The target was a PAS domain-containing protein from Oscillatoriales.

Target sequence: MYPSYIAGTDQLYPDDNLPLERAWRGESVVVDDIEVHQPDRIIPVEARARPIHDAHGNITFAITTFQDINERQKAEA

Starting nanobody, numbered sequentially along the chain: QVQLQESGGGLVQAGGSLRLTCALSERTDSINALGWFRQPPGKEREFVASLRTSSGSTHYTDSVKGRFTISRDNAENTLYLQMNSLKTEDTAVYYCAAYEYLDPNTFIQRGYWGQGTQVTVSS

Structure prediction before any mutation:
Amino acid sequence: MYPSYIAGTDQLYPDDNLPLERAWRGESVVVDDIEVHQPDRIIPVEARARPIHDAHGNITFAITTFQDINERQKAEA
Amino acid sequence: QVQLQESGGGLVQAGGSLRLTCALSERTDSINALGWFRQPPGKEREFVASLRTSSGSTHYTDSVKGRFTISRDNAENTLYLQMNSLKTEDTAVYYCAAYEYLDPNTFIQRGYWGQGTQVTVSS
């Protein structure tokens, strides 16, 4: 959808390292090094991603959520 | 519902090669990733290789890089895993998987899985 960058840089976030990609490969991750570039603004996000396993060990879902952390980062500065 | 069926497993000597095939029951435009996983004896299932359908880009776990190649034939609706230079630690049940987006706002992907095919590498 919108491109993601490594926070504080102009480098595109590596596809293989995207939280959703890590999740369906079996990793549970929380990262805050992502900035989403929309046409009119840059949004720093915390991404949480995890797999959901069934009883057979199949990863039946992989879920990634994003939270805008701009206000948290301003308060911490 | 997409059904997946693996084939091509078997017994092979170390240093040998096998090609696994995964037939998908139908083409679906919503499938955005295809992959292979394996479950070694007495261990949890682990990721092996993946292919993104939009770009064709691939990803491999470190232990198989340079030895395994994931590919697909879109016309035949088939995913492949070419396994070369096989080692005894490659012994596992191999599963194919296909993932599709269900909710782009929260980036939820649903996975469809095959029943697995046994690969046994003897010394």

All structures and binding effects described here were computed, not measured.

The first mutant changed arginine 110 to lysine in the nanobody's CDR3 and was predicted to improve binding. Both side chains lay against the target's Phe61, while binder Gln109 lost its contact with target Leu20. The contacts did not explain the gain, but lysine was carried into the baseline.

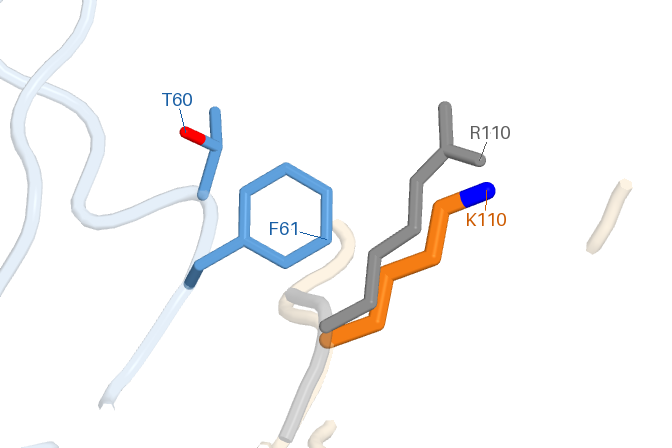
Arginine 110 to lysine beside target Thr60 and Phe61, with the old side chain gray, the new one orange and target residues blue. Each close-up shows one of several predicted models, with close polar atoms joined by dashes; the description keeps to bonds found in a majority of the models.

Changing tyrosine 99 to methionine, also in CDR3, was expected to reduce affinity sharply. The tyrosine had rested on target Trp24 and Ile59 and hydrogen-bonded to the Ile59 backbone. The mutant could not be placed reliably on the target, perhaps because a flexible chain was a poor substitute for a flat ring against tryptophan.

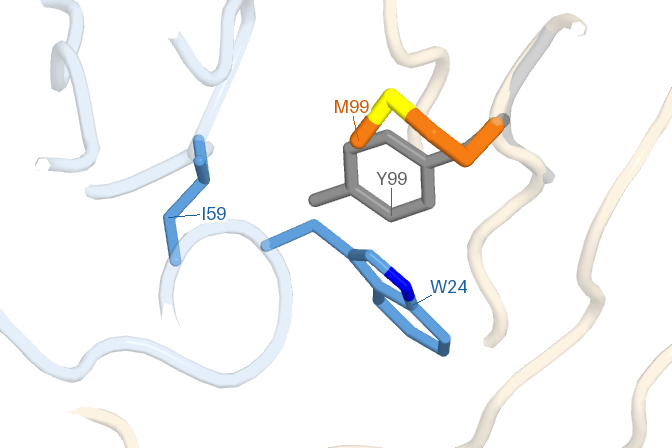
Tyrosine 99 to methionine, overlaid on the earlier pose, with target Trp24 and Ile59.

A CDR3 mutant combining phenylalanine 107 to isoleucine with glutamine 109 to glutamate ranked far lower. Ile107 retained the contacts with target Thr64 and Phe66. Glu109 kept its backbone hydrogen bond to target Ala62, reached Leu20 and hydrogen-bonded to Trp24. Elsewhere, binder Tyr99 lost its bond to target Ile59, and binder His59 left target Asp16. A carboxylate may have been costly in these greasy surroundings, but the edits could not be judged separately.

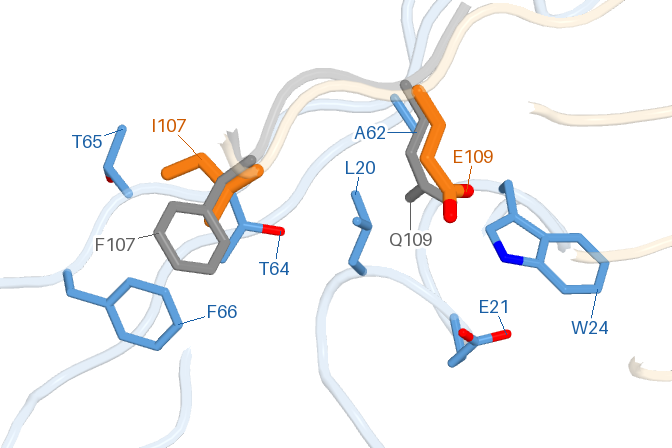
Phenylalanine 107 to isoleucine and glutamine 109 to glutamate, with target Leu20, Trp24, Ala62, Thr64 and Phe66.

On its own, phenylalanine 107 to leucine was predicted to impair binding severely. The phenylalanine had covered target Thr64 and Phe66 while pairing its backbone with Thr64. No dependable pose emerged with leucine, so the cause remained uncertain.

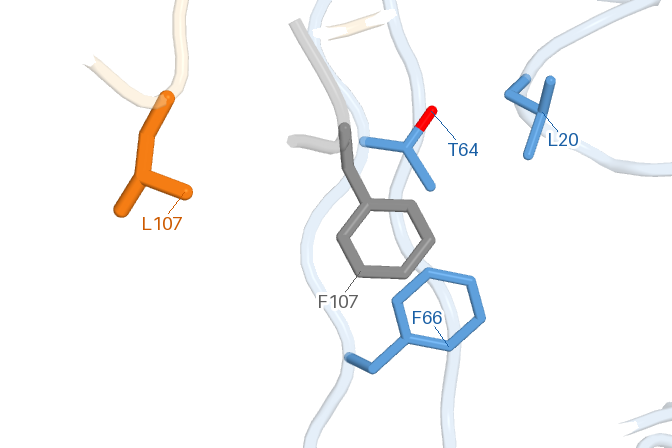
Phenylalanine 107 to leucine, overlaid on the earlier pose, with target Leu20, Thr64 and Phe66.

Pairing phenylalanine 107 to leucine with glutamine 109 to alanine gave what was expected to be a stronger binder. Leu107 made the same contacts as phenylalanine. Ala109 preserved the backbone bond to target Ala62 and settled against Leu20, and binder Tyr101 gained a hydrogen bond to target Glu21. Since leucine alone had fared badly, alanine made the difference in this pairing, possibly because a methyl group let the loop sit more snugly between the target's strand and helix. Both edits entered the baseline.

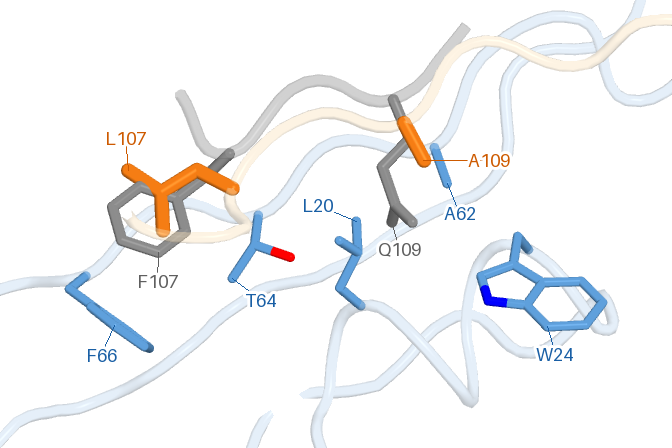
Phenylalanine 107 to leucine and glutamine 109 to alanine, with target Leu20, Trp24, Ala62, Thr64 and Phe66.

In CDR2, histidine 59 to tryptophan left predicted binding essentially unchanged. The histidine had touched target Arg25, and the larger ring reached Asp16 as well. Extra surface against these charged helix residues apparently offered little, and histidine stayed.

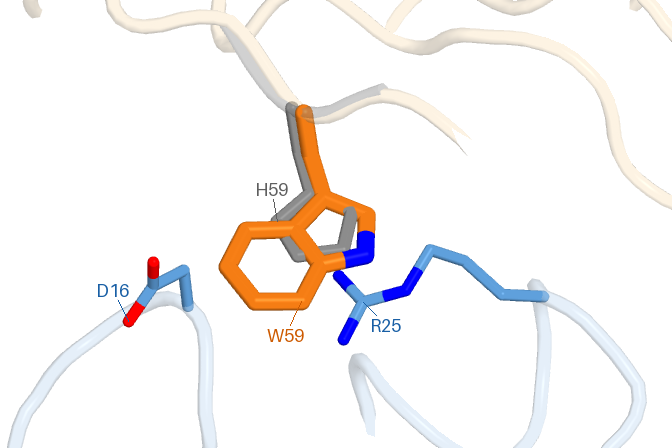
Histidine 59 to tryptophan, with target Asp16 and Arg25.

Tyrosine 99 to phenylalanine was expected to enhance affinity. The ring remained on target Trp24, although the hydrogen bond and packing with Ile59 disappeared. Binder Arg52 gained a salt bridge to target Asp16, while binder Phe37 slipped off Trp24. Taken with the methionine result, this suggested that the ring mattered and the hydroxyl was dispensable, perhaps because its bond did not repay the cost of shedding water. Phe99 joined the baseline.

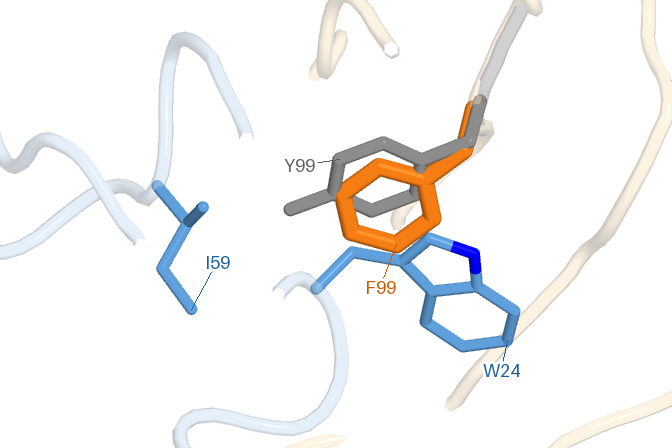
Tyrosine 99 to phenylalanine, with target Trp24 and Ile59.

The mutant carrying serine 50 to glycine in CDR2 ranked level with the baseline. Glycine only grazed target Trp24, where serine had packed, but the framework's Phe37 and Phe47 now met that ring, and binder Phe99 reached target Ile59. Binder Arg52 and His59 lost their interactions with target Asp16. The gains and losses may have cancelled, and serine was retained.

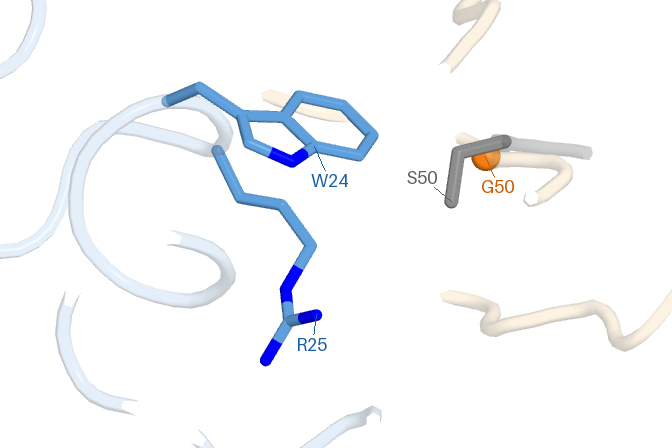
Serine 50 to glycine, with target Trp24 and Arg25.

Swapping isoleucine 108 to leucine in CDR3 made no appreciable difference to predicted affinity. Isoleucine had only brushed target Leu20, Phe61 and Ala62, whereas leucine lay against Phe61 and Ile63. The closer hydrophobic contact earned nothing and was not adopted.

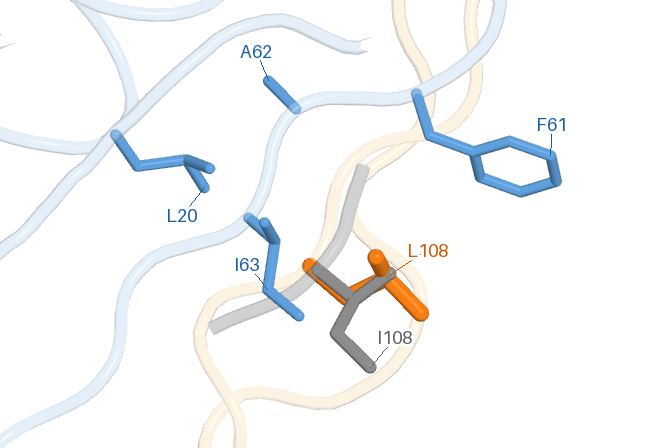
Isoleucine 108 to leucine, with target Leu20, Phe61, Ala62 and Ile63.

Two CDR3 edits together, aspartate 103 to glycine and threonine 106 to glycine, left the ranking about where it was. Position 103 had no consistent target contact in either form. Position 106 went from skimming target Leu20 and Thr64 to skimming Met1 and Leu20, and binder Tyr101 gained packing on target Trp24. Both side chains seemed peripheral, and the baseline stood.

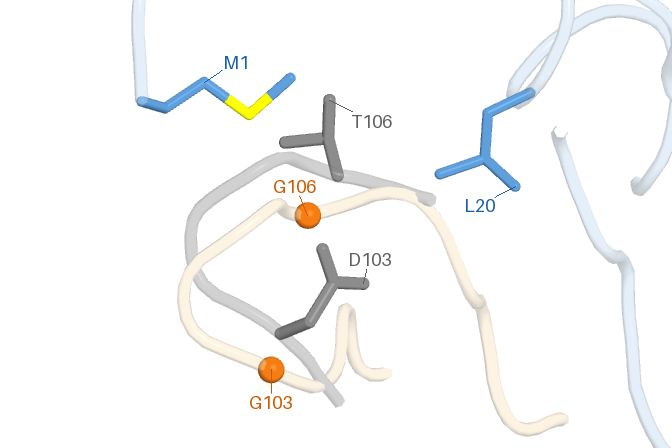
Aspartate 103 to glycine and threonine 106 to glycine, with target Met1 and Leu20.

Asparagine 105 to arginine, in the same loop, was predicted to be neutral. Each residue made only glancing contact with target Met1, so the new charge evidently found no partner. Asparagine remained.

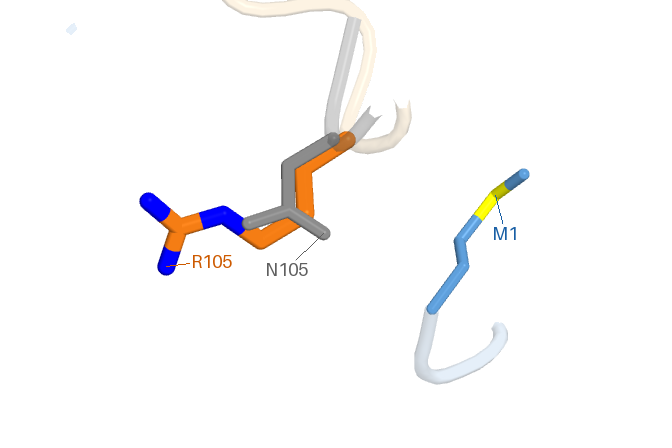
Asparagine 105 to arginine, with target Met1.

Changing glycine 111 to valine, late in CDR3, was expected to give a weaker binder. Valine maintained glycine's backbone hydrogen bond to target Thr60 and added packing on Ile59 and Thr60. However, framework Arg45 lost its bond to the target's His56 backbone and its contact with Gly57, and framework Trp113 came away from target Asn58. The side chain probably wedged that target loop away from the framework.

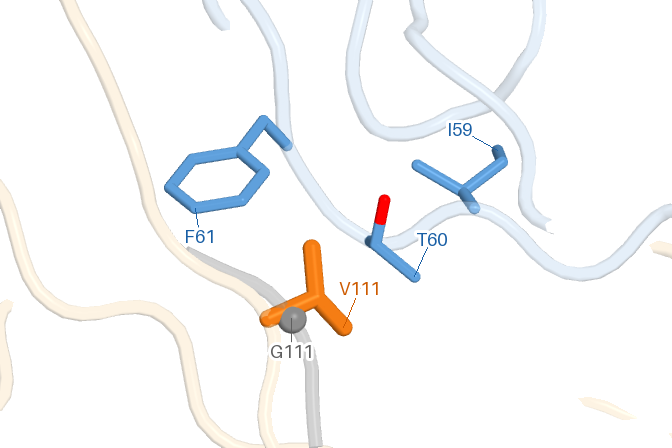
Glycine 111 to valine, with target Ile59, Thr60 and Phe61.

With glycine 111 to leucine, the mutant ranked far below the baseline. Leucine kept the backbone bond and pressed on target Trp24, Ile59, Thr60 and Phe61, and binder Phe37, Phe99 and Leu102 also gained contacts. Yet binder Arg45 again let go of target His56 and Gly57, and binder Arg52 lost its salt bridge to target Asp16. The penalty grew with side-chain size, which suggested that the added contacts reflected crowding. Glycine stayed.

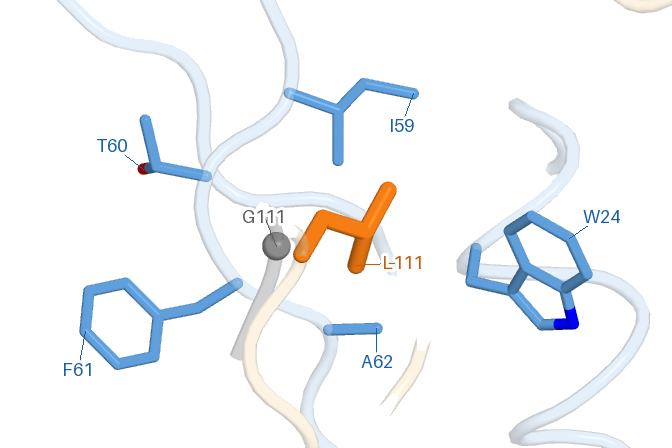
Glycine 111 to leucine, with target Trp24, Ile59, Thr60, Phe61 and Ala62.

Combining tyrosine 101 to glycine with isoleucine 108 to arginine, both in CDR3, was predicted to impair binding greatly. Tyr101 had packed against target Leu20 and, in this baseline, hydrogen-bonded to Trp24; glycine held on to neither. Arg108 lay on target Ile63, and the salt bridge from binder Arg52 to target Asp16 disappeared. Removing the tyrosine was a plausible cause, though this mutant could not separate the two edits.

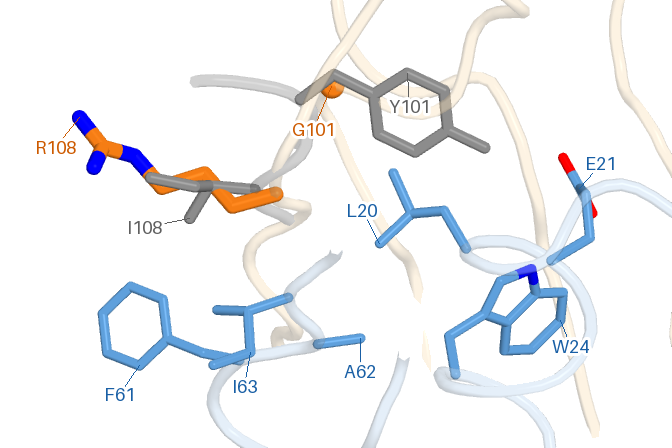
Tyrosine 101 to glycine and isoleucine 108 to arginine, with target Leu20, Glu21, Trp24, Phe61, Ala62 and Ile63.

Leucine 107 to threonine was expected to leave affinity much the same and was not carried forward. Threonine preserved the backbone bond to target Thr64 and the packing on Thr64 and Phe66, while binder His59 gained a hydrogen bond to target Asp16. In this baseline, with alanine at 109, position 107 seemed not to need a large hydrophobic side chain.

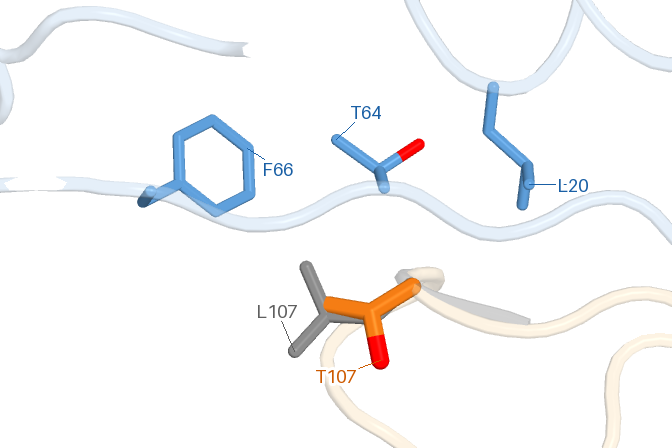
Leucine 107 to threonine, with target Leu20, Thr64 and Phe66.

The mutant with tyrosine 101 to methionine ranked lower. Methionine still lay on target Leu20 but gave up the hydrogen bond to Trp24, and new contacts from binder Phe37 and Phe99 to target Ile59 did not compensate. Hydrophobic contact alone appeared insufficient here.

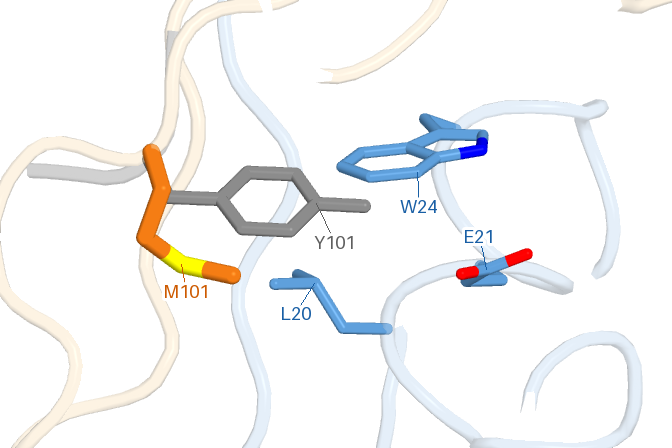
Tyrosine 101 to methionine, with target Leu20, Glu21 and Trp24.

Predicted binding held steady with isoleucine 108 to lysine. Like isoleucine, lysine touched the target only lightly, here at Leu20, Ala62 and Ile63, while binder Leu102 gained contact with target Phe61. Tolerance of both leucine and lysine suggested a fairly exposed position, and isoleucine was kept.

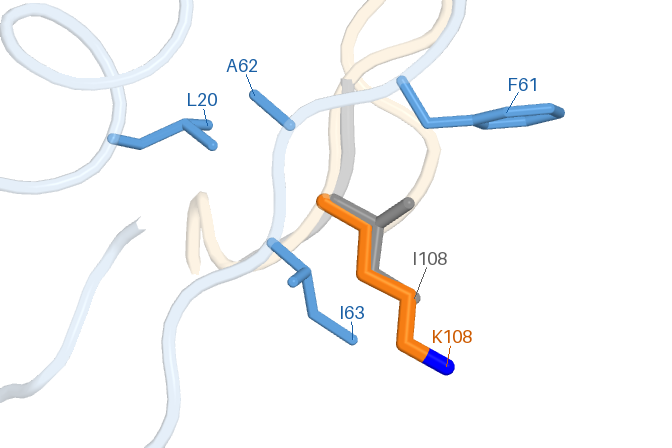
Isoleucine 108 to lysine, with target Leu20, Phe61, Ala62 and Ile63.

Tyrosine 101 to aspartate was expected to reduce affinity. The short side chain scarcely reached target Leu20 and made no bond to Trp24, while binder Arg52 and His59 lost their interactions with target Asp16. Every mutant lacking this tyrosine had ranked lower, consistent with a need for both its ring and its hydroxyl.

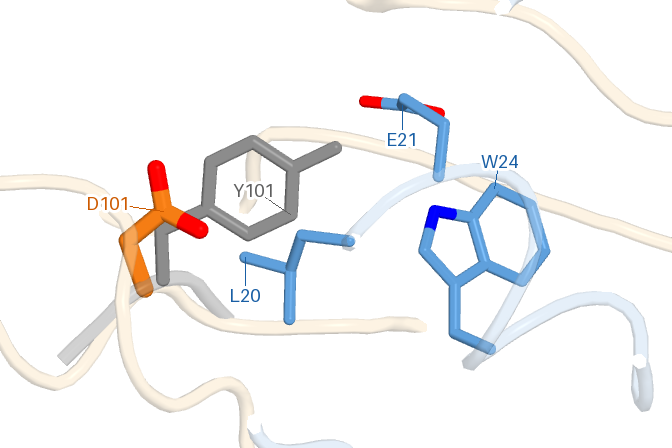
Tyrosine 101 to aspartate, with target Leu20, Glu21 and Trp24.

The best design overall carried tyrosine 99 to phenylalanine, phenylalanine 107 to leucine, glutamine 109 to alanine and arginine 110 to lysine. It ranked far higher than the starting nanobody, and its interface was modelled with confidence.

Final sequence: QVQLQESGGGLVQAGGSLRLTCALSERTDSINALGWFRQPPGKEREFVASLRTSSGSTHYTDSVKGRFTISRDNAENTLYLQMNSLKTEDTAVYYCAAFEYLDPNTLIAKGYWGQGTQVTVSS

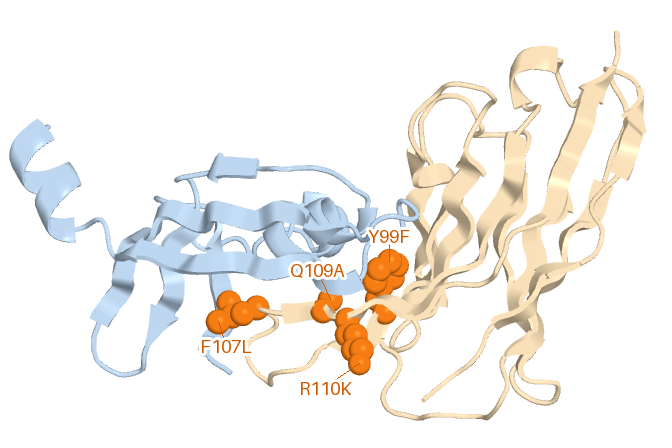
The whole final complex, with the target pale blue, the nanobody pale orange and side chains that differ from the start as orange spheres.

The predictions favored a binder whose CDR3 backbone paired with the target's strand, with positions 107, 109 and 111 bonding to Thr64, Ala62 and Thr60. Along that stretch they preferred glycine at 111, alanine at 109 and lysine at 110, against target Phe61. With that alanine present, leucine or threonine served at 107. On the target's helix, they favored phenylalanine at binder position 99 against Trp24, and tyrosine at 101 to cover Leu20 and hydrogen-bond to Trp24.

Around this core, binder Arg52 formed salt bridges with target Asp15, Asp16 and Glu21, and framework Arg45 and Trp113 held the target's loop from His56 to Ile59, although none of these binder residues was edited. Binder positions 50, 59, 103, 105, 106 and 108 tolerated some change without predicted benefit. The predictions argued against bulk at 111, loss of the ring at 99 or 101, and leucine at 107 while glutamine remained at 109.